Client: My target is a DUF937 domain-containing protein from Bacteroidota: MIKDLISKALSTEGADLLEGMGLPSNKNEKALDLAKDSILSGLKDSFSSGNIGDITSAFSGGSSSSLVSSIASNYGSNLISKLGVSDTMAKMISSAIIPMVFKFINNTDEAPTDNDDGVKDLMADLVGGGIKDKIGGMLKGKFNF

My starting minibinder is: MRRAVRKFMRRLRRLRRRVRRKGPKSMYGEMVLDIVEEIVYEIVFEKVEPRGEFTEEEVERRLDEFAEDIEEEFIEPFLRSN

A model of the two together, with the target as the first chain:
Amino acid sequence: MIKDLISKALSTEGADLLEGMGLPSNKNEKALDLAKDSILSGLKDSFSSGNIGDITSAFSGGSSSSLVSSIASNYGSNLISKLGVSDTMAKMISSAIIPMVFKFINNTDEAPTDNDDGVKDLMADLVGGGIKDKIGGMLKGKFNF
Amino acid sequence: MRRAVRKFMRRLRRLRRRVRRKGPKSMYGEMVLDIVEEIVYEIVFEKVEPRGEFTEEEVERRLDEFAEDIEEEFIEPFLRSN
């Protein structure tokens, strides 16, 4: 669910933002993939640390959220190291793309708001599938599957 | 298999009480334990028991080992995070 919403935001608005900021079009796909990875990692880290308020603030608070800022900083670093863009371009891209994704999802009425079950449901789709596969493998290994 | 699983679930309830002491930050730990509970019921009763390859005591021993792995991999790191 959340992975699909992130991908939809990036495919709907991301490429236009990148072109408007001057990123060569042959780098768009990689830049958007890095954005998706950065957002998913930031959400997973915040959830596993118990920082649920940071997650709800990211979707409701826009660019001033500390989680949004942290994800944008990490994404900017990856743009430099993996795509070779300048510091200036990385800052422009990350400060536009990352807040756009959170705002896009917030407008879909599927964003978590004040509800603990809402955050749990959101993160279960993101984190629970991978954890379930790992835990299932650990148990099957005990019985030689 | 019911006895082995019941013993495991008592251990899981003790872990859940420890996780809940984290208050609002317990949501990740509780999600992990919910997944563990679901998977144990699914695999033991739907895959292990029908094969008839393990005694109740062997299942109990392997579930004890699994519980230790879960505590070390997921629960203890979570409990030590502050």
């Amino acid at each position: 669910m959340i992975k699909d919403l992130i991908s939809k935001a990036l495919s709907t608005e991301g490429a236009d933002l990148l072109e408007g900021m001057g990123l060569p079009s042959n780098k768009n796909e990689k830049a958007l993939d890095l954005a998706k990875d950065s957002i998913l990692s930031g959400l997973k880290d915040s959830f596993s640390s118990g920082n649920i308020g940071d997650i709800t603030s990211a979707f409701s608070g826009g660019s001033s959220s500390s989680l949004v800022s942290s994800i944008a900083s990490n994404y900017g670093s990856n743009l430099i190291s993996k795509l070779g863009v300048s510091d200036t371009m990385a800052k422009m891209i990350s400060s536009a793309i990352i807040p756009m994704v959170f705002k896009f999802i917030n407008n879909t009425d599927e964003a978590p708001t004040d509800n603990d079950d809402g955050v749990k449901d959101l993160m279960a789709d993101l984190v629970g599938g991978g954890i379930k596969d790992k835990i299932g493998g650990m148990l099957k290994g005990k019985f030689n599957f | 298999m019911r006895r082995a699983v019941r013993k495991f679930m008592r251990r899981l309830r003790r872990l859940r009480r420890r996780v809940r002491r984290k208050g609002p930050k317990s949501m990740y730990g509780e999600m992990v334990l919910d997944i563990v509970e679901e998977i144990v019921y699914e695999i033991v009763f739907e895959k292990v028991e029908p094969r008839g390859e393990f005694t109740e005591e062997e299942v109990e021993r392997r579930l004890d080992e699994f519980a230790e792995d879960i505590e070390e991999e997921f629960i203890e790191p979570f409990l030590r995070s502050n």

Where do they meet?

Consultant: The binder's second and third helices face a mostly helical site, spanning target F47 to N51 and K120 to F145. All structures and binding outcomes here are computed, not measured. Mutated positions always belong to the binder, and the residues they touch to the target.

Client: Tell me whether V to L at position 48, R to W at 51, R to Y at 62 and E to R at 73 affect binding. V48 and R51 touch F145, R62 hydrogen-bonds to K142's backbone, and E73 pairs with K134.

Consultant: They seem to: predicted binding weakens sharply, and no reliable pose emerges. R73 may repel K134, but the four effects can't be separated.

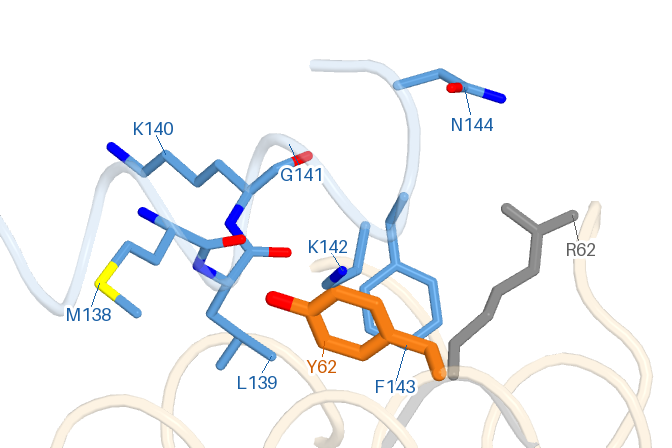
R to Y at 62, overlaid on the earlier pose near target K142 and F143, with the old side chain gray, the new orange and the target blue. Only one of the repeated predictions is pictured each time, with dashes for its possible hydrogen bonds; some don't hold up in repeat predictions, and the text doesn't count them.

Client: Quick question: do I to Y at position 39 and F to Y at 45 improve binding? I39 touches K132, I135, G136 and L139; F45 has no steady partner.

Consultant: No, predicted binding stays about the same. Y39 keeps K132 and G136, and Y45 stays off the target.

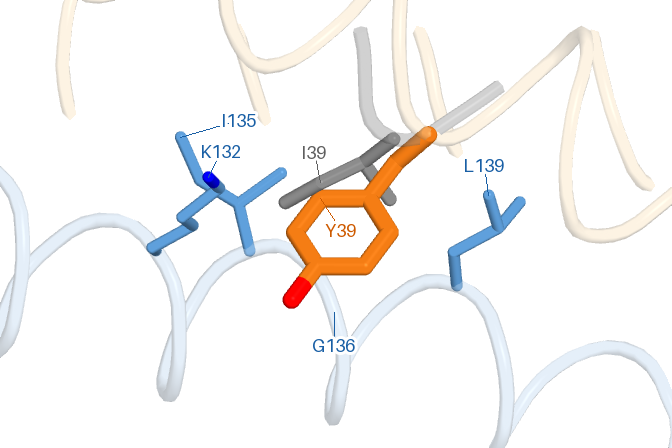
I to Y at 39, beside target K132, I135, G136 and L139.

Client: True or false: M to L at position 31 and K to V at 47 would boost affinity. M31 touches target F47 and V127; K47 touches F145.

Consultant: False; predicted affinity stays level. L31 trades V127 for A124 and V47 still meets F145, so the packing seems roughly equivalent.

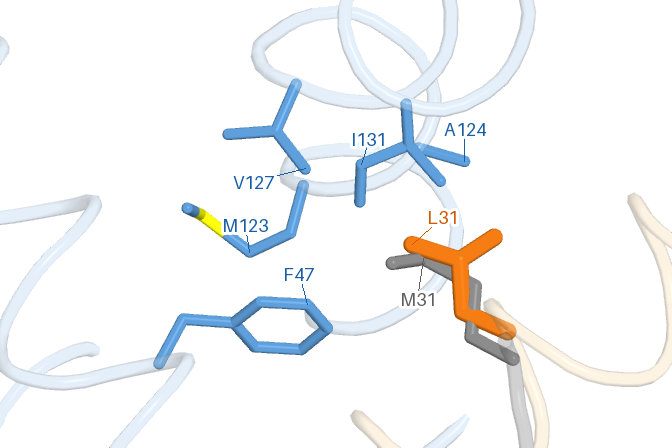
M to L at 31, near target F47, A124 and V127.

Client: Tell me whether Y to L at position 28 and F to W at 66 matter. Y28 touches target F47, S48 and I131; F66 touches I135, M138 and L139.

Consultant: Apparently: modelled binding weakens, with no dependable pose. Leucine may cover too little, or tryptophan may crowd the interface.

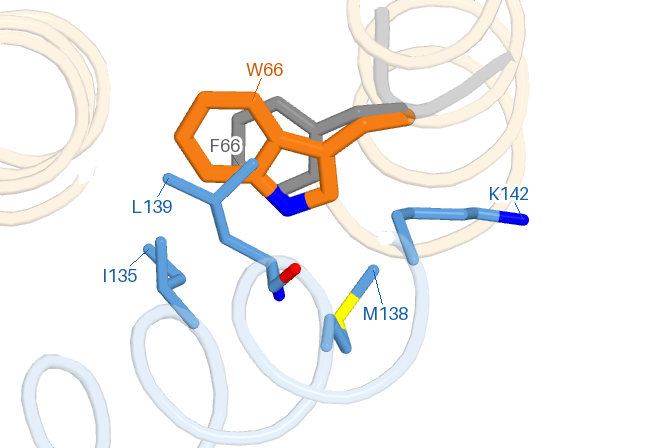
F to W at 66, overlaid on the earlier pose near target I135, M138 and L139.

Client: Do R to W at position 62 and D to V at 69 help? Both original residues hold K142, D69 through a salt bridge.

Consultant: No, it is predicted to bind worse, and its placement is uncertain. Valine cannot form that salt bridge, which may contribute.

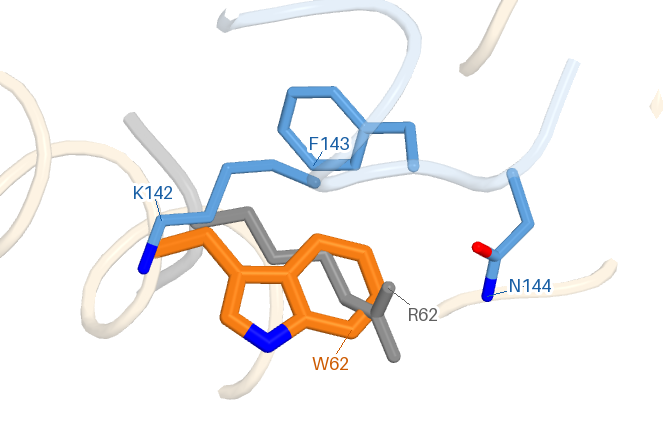
R to W at 62, near target K142 and F143.

Client: True or false: I to Y at position 39, K to V at 47, R to N at 62 and F to L at 66 would raise affinity. The originals span the target from K132 to F145.

Consultant: True, predicted affinity goes up, and this becomes the working design. N62 keeps the backbone hydrogen bond, and L66 exchanges I135 for K142. Removing positive charge near K142 may help, though no mutation is isolated.

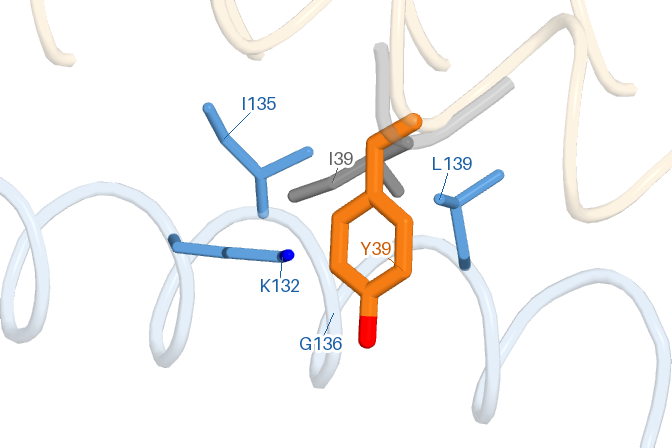
I to Y at 39, against target K132, I135, G136 and L139.

Client: Tell me whether P to E at position 24 and V to A at 36 change anything. P24, in a loop, grazes I52; V36 rests on I135.

Consultant: They seem to: predicted binding improves, so both join the working design. E24 still only grazes I52, and packing around I135 thins. The contacts don't explain the gain.

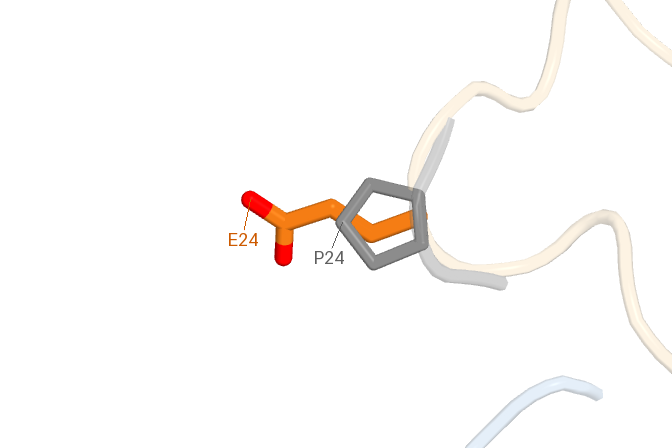
P to E at 24, with no target residue close enough to draw.

Client: Do D to E at position 69 and I to V at 70 improve binding? D69 touches M138 and pairs with K142; I70 brushes I135 and M138.

Consultant: No, computed binding holds about steady, and neither is kept. Both conservative swaps preserve those contacts.

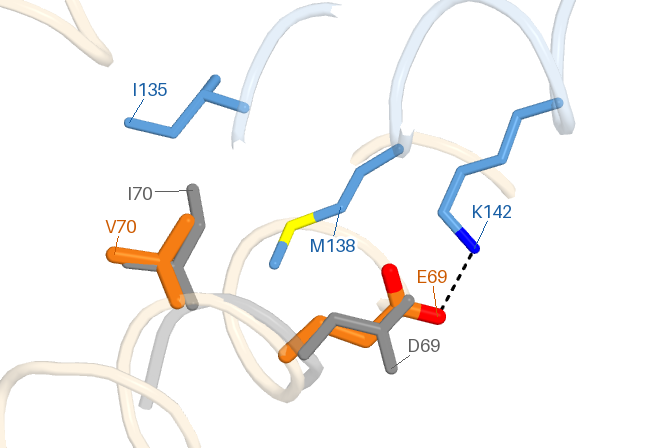
D to E at 69 and I to V at 70, near target I135, M138 and K142.

Client: True or false: M to G at position 27, I to V at 35, N to K at 62 and S to N at 81 would boost affinity. M27 touches target F47, I52, D116 and K120; I35 touches G128, I131 and K132; N62 holds K142; S81 meets S49.

Consultant: False; predicted affinity falls steeply. G27 only skims K120, and V35 exchanges G128 for I135. Glycine may loosen the helix, and K62 restores positive charge beside K142.

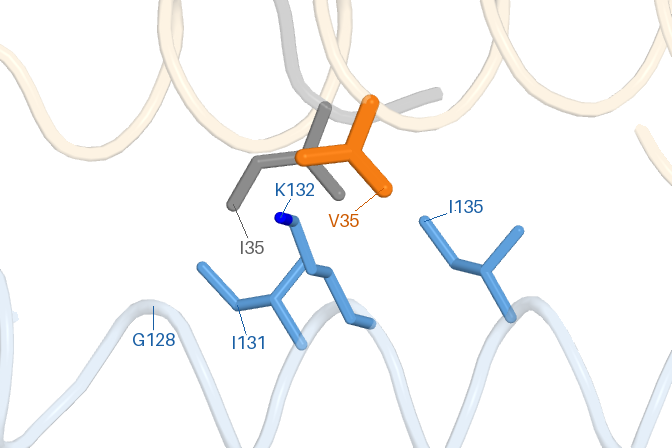
I to V at 35, near target G128, I131, K132 and I135.

Client: Tell me whether M to S at position 31, R to I at 51, N to T at 62 and F to L at 74 matter. M31 touches target F47 and A124, R51 grazes F145, N62 holds K142, and F74 covers I131, K134 and I135.

Consultant: They appear to: modelled binding weakens greatly, leaving no trustworthy pose. Shrinking residues 31 and 74 plausibly removes hydrophobic packing.

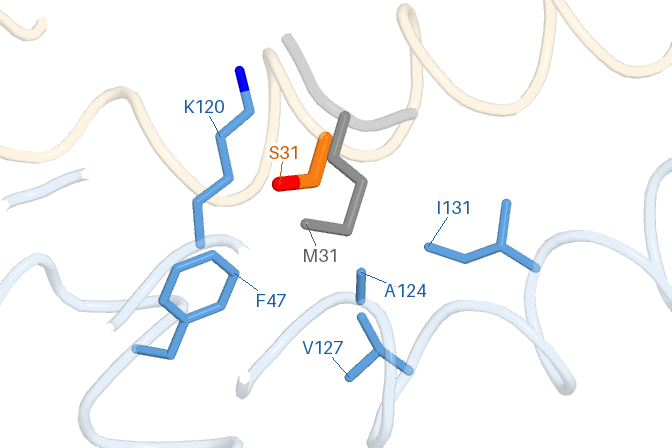
M to S at 31, near target F47 and A124.

Client: Do M to A at position 27 and M to L at 31 help? Both methionines touch target F47, with M27 also reaching I52, D116 and K120, and M31 reaching A124.

Consultant: Yes, predicted binding rises greatly, making this the working design. A27 keeps F47 and K120, L31 meets A124 and I131, and binder Y28 regains I131. Leucine did little in an earlier variant, so it may need the room alanine leaves one turn away.

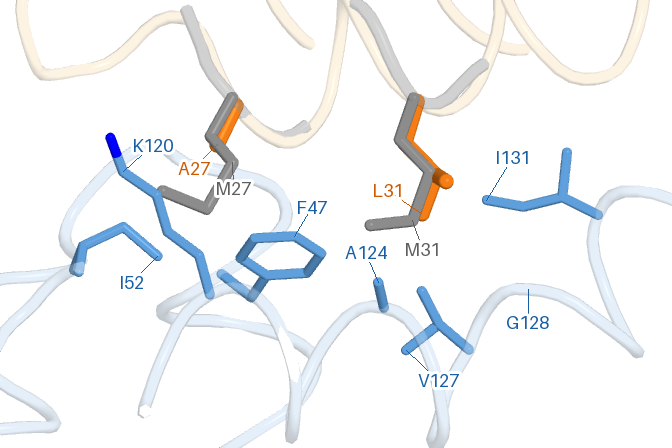
M to A at 27 and M to L at 31, near target F47, K120, A124 and I131.

Client: True or false: Y to L at position 28 and L to Q at 31 would raise affinity. Both original residues touch I131.

Consultant: False; predicted affinity drops sharply, without a convincing pose. Losing a ring and adding a polar group probably suits this hydrophobic patch poorly.

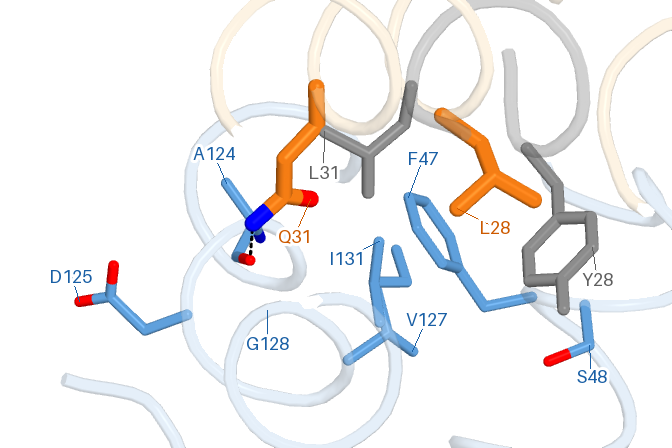
Y to L at 28 and L to Q at 31, near target F47, A124 and I131.

Client: Tell me whether L to F at position 31, N to K at 62, D to E at 69 and S to N at 81 affect binding. L31 touches A124 and I131, N62 and D69 hold K142, and S81 meets S49.

Consultant: They seem to: computed binding is much weaker. F31 reaches more of the target, but binder Y28 loses I131 and N81 leaves S49. Crowding or the added charge could be responsible.

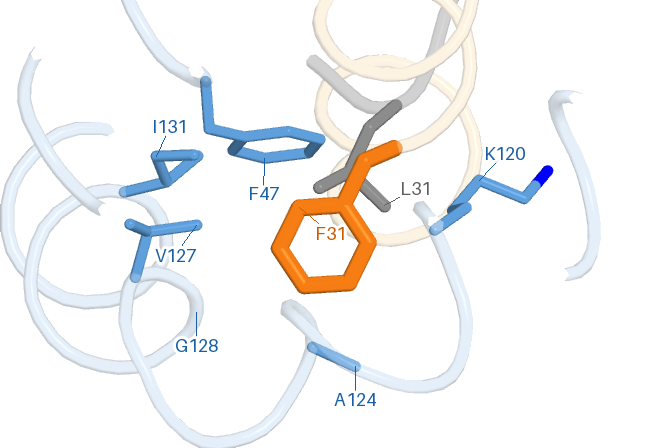
L to F at 31, among target F47, A124, V127 and I131.

Client: Do V to L at position 47 and S to N at 81 improve binding? V47 touches F145, and S81 touches S49.

Consultant: No, it is predicted to bind far worse. L47 keeps F145, while N81 loses S49. Each variant with N81 has fared badly, though never with that mutation alone.

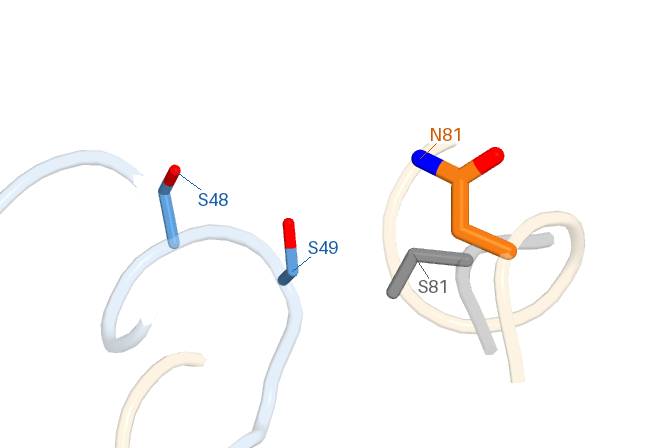
S to N at 81, near target S48 and S49.

Client: True or false: Y to M at position 28, Y to F at 39, V to I at 48 and F to Y at 74 would boost affinity. Y28 and F74 share I131, Y39 touches K132, G136 and L139, and V48 touches F143.

Consultant: False; expected affinity plunges. F39 and I48 add contacts, but M28 keeps only target F47, and Y74 only K134. Uncovering I131 is a plausible cost.

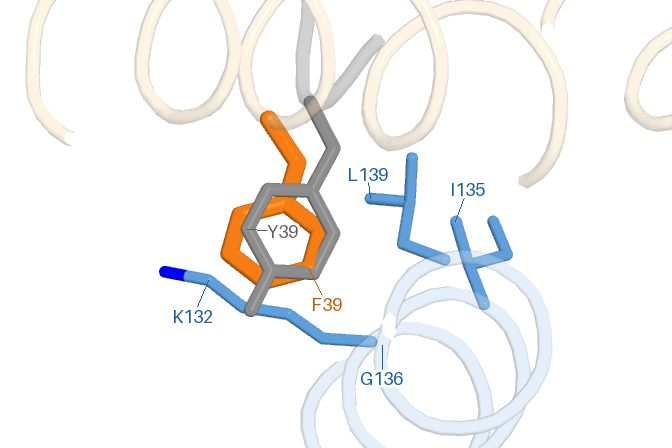
Y to F at 39, beside target K132, I135, G136 and L139.

Client: Tell me whether L to M at position 31, Y to L at 39, I to Y at 43 and L to F at 66 matter. L31 touches A124 and I131; the other three share L139.

Consultant: Apparently: predicted binding weakens greatly. M31 loses I131, L39 loses G136 and L139, and F66 swaps K142 for I135. These shifts may unsettle both helices.

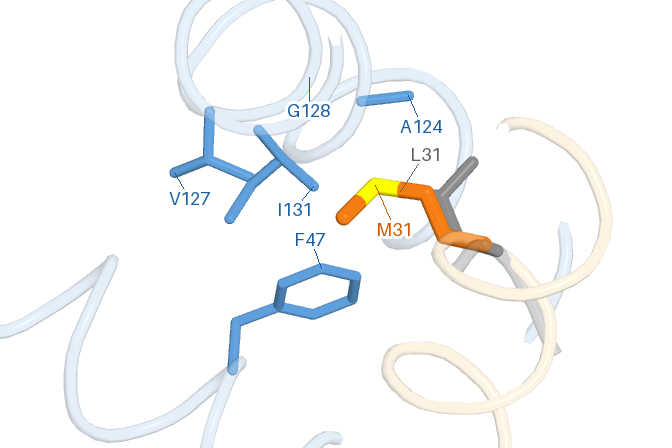
L to M at 31, near target F47, A124, V127 and I131.

Client: Do Y to H at position 39, I to W at 43, D to I at 69 and N to H at 82 help? Y39 and I43 share L139, D69 pairs with K142, and N82 brushes target S49 and N51.

Consultant: No, modelled binding is far worse. W43 spreads further and H82 hydrogen-bonds to S49's backbone, perhaps too little to offset losing D69's salt bridge and some I131 packing.

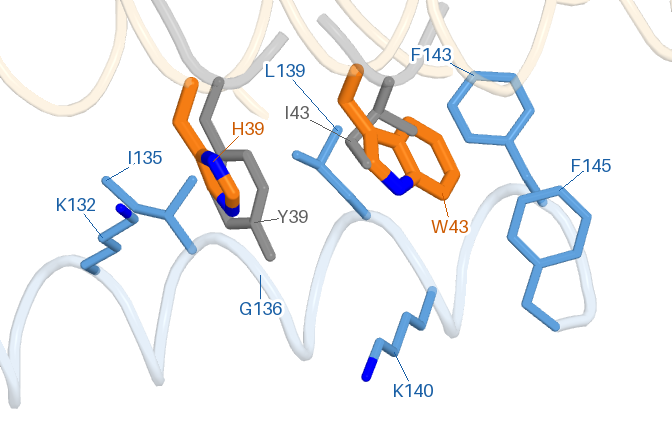
Y to H at 39 and I to W at 43, near target K132, L139 and F143.

Client: True or false: A to L at position 27 and L to I at 66 would raise affinity. A27 touches target F47 and K120; L66 touches M138, L139 and K142.

Consultant: False; predicted affinity falls a long way. I66 keeps its partners and L27 reaches I52, D116 and V119, but binder Y28 loses I131 and D69 its salt bridge. Bulk at 27 may displace the helix.

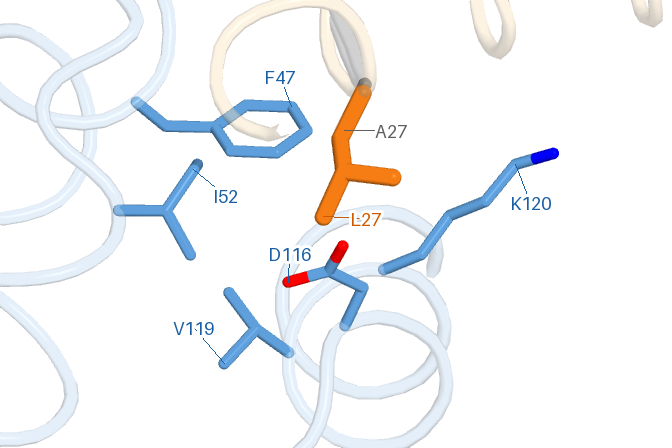
A to L at 27, near target F47, I52, D116 and V119.

Client: Tell me whether E to L at position 24 and I to L at 70 affect binding. E24 has no steady partner; I70 brushes I135 and M138.

Consultant: They seem to: predicted binding weakens sharply. L24 skims I52 and D116, and L70 settles on I135, which binder F74 loses. Y28 loses I131 too, suggesting disturbed packing.

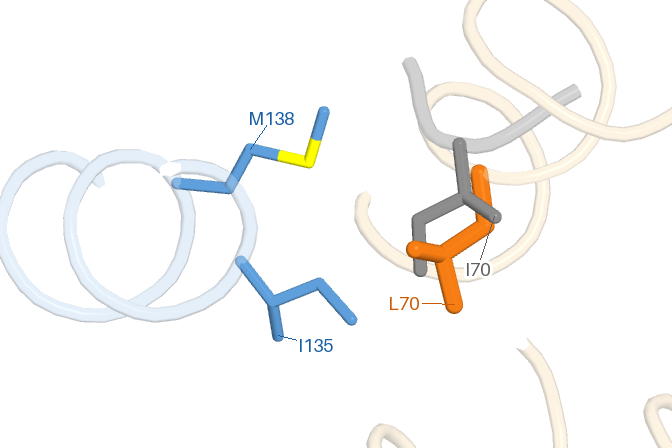
I to L at 70, near target I135 and M138.

Client: Which design is best overall?

Consultant: The working design carrying E24, A27, L31, A36, Y39, V47, N62 and L66, predicted to bind far better than the start: MRRAVRKFMRRLRRLRRRVRRKGEKSAYGELVLDIAEEYVYEIVFEVVEPRGEFTEEEVERNLDELAEDIEEEFIEPFLRSN

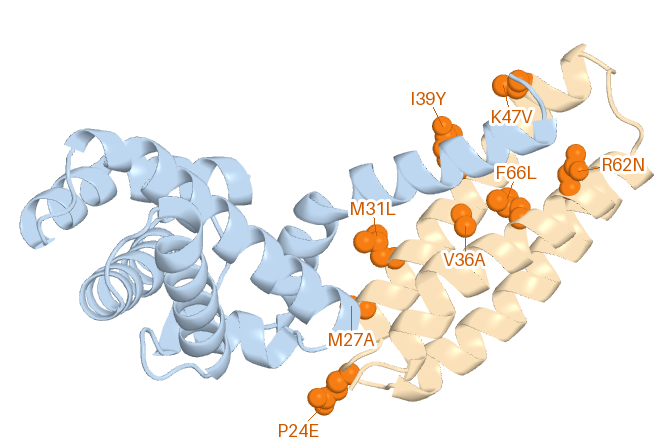
The final complex, target pale blue and binder pale orange, with mutated side chains as orange spheres.

Client: What does this target want from a binder?

Consultant: The predictions favor close hydrophobic packing around target I131, from binder Y28, L31, I35 and F74, with a small alanine at 27 against target F47. Further along, Y39, I43 and L66 cover L139, and valines at 47 and 48 meet F145 and F143. The target's lysines suit neutral N62, bonded to K142's backbone, and acidic residues at 65, 69 and 73.

They disfavor, mostly on evidence from combined mutations, glycine or bulk at 27, polar or aromatic residues at 31, losing the ring at 28, positive charge at 62, losing the acid at 69, and asparagine at 81. Extra contacts alone don't ensure better predicted binding, especially when Y28 loses I131.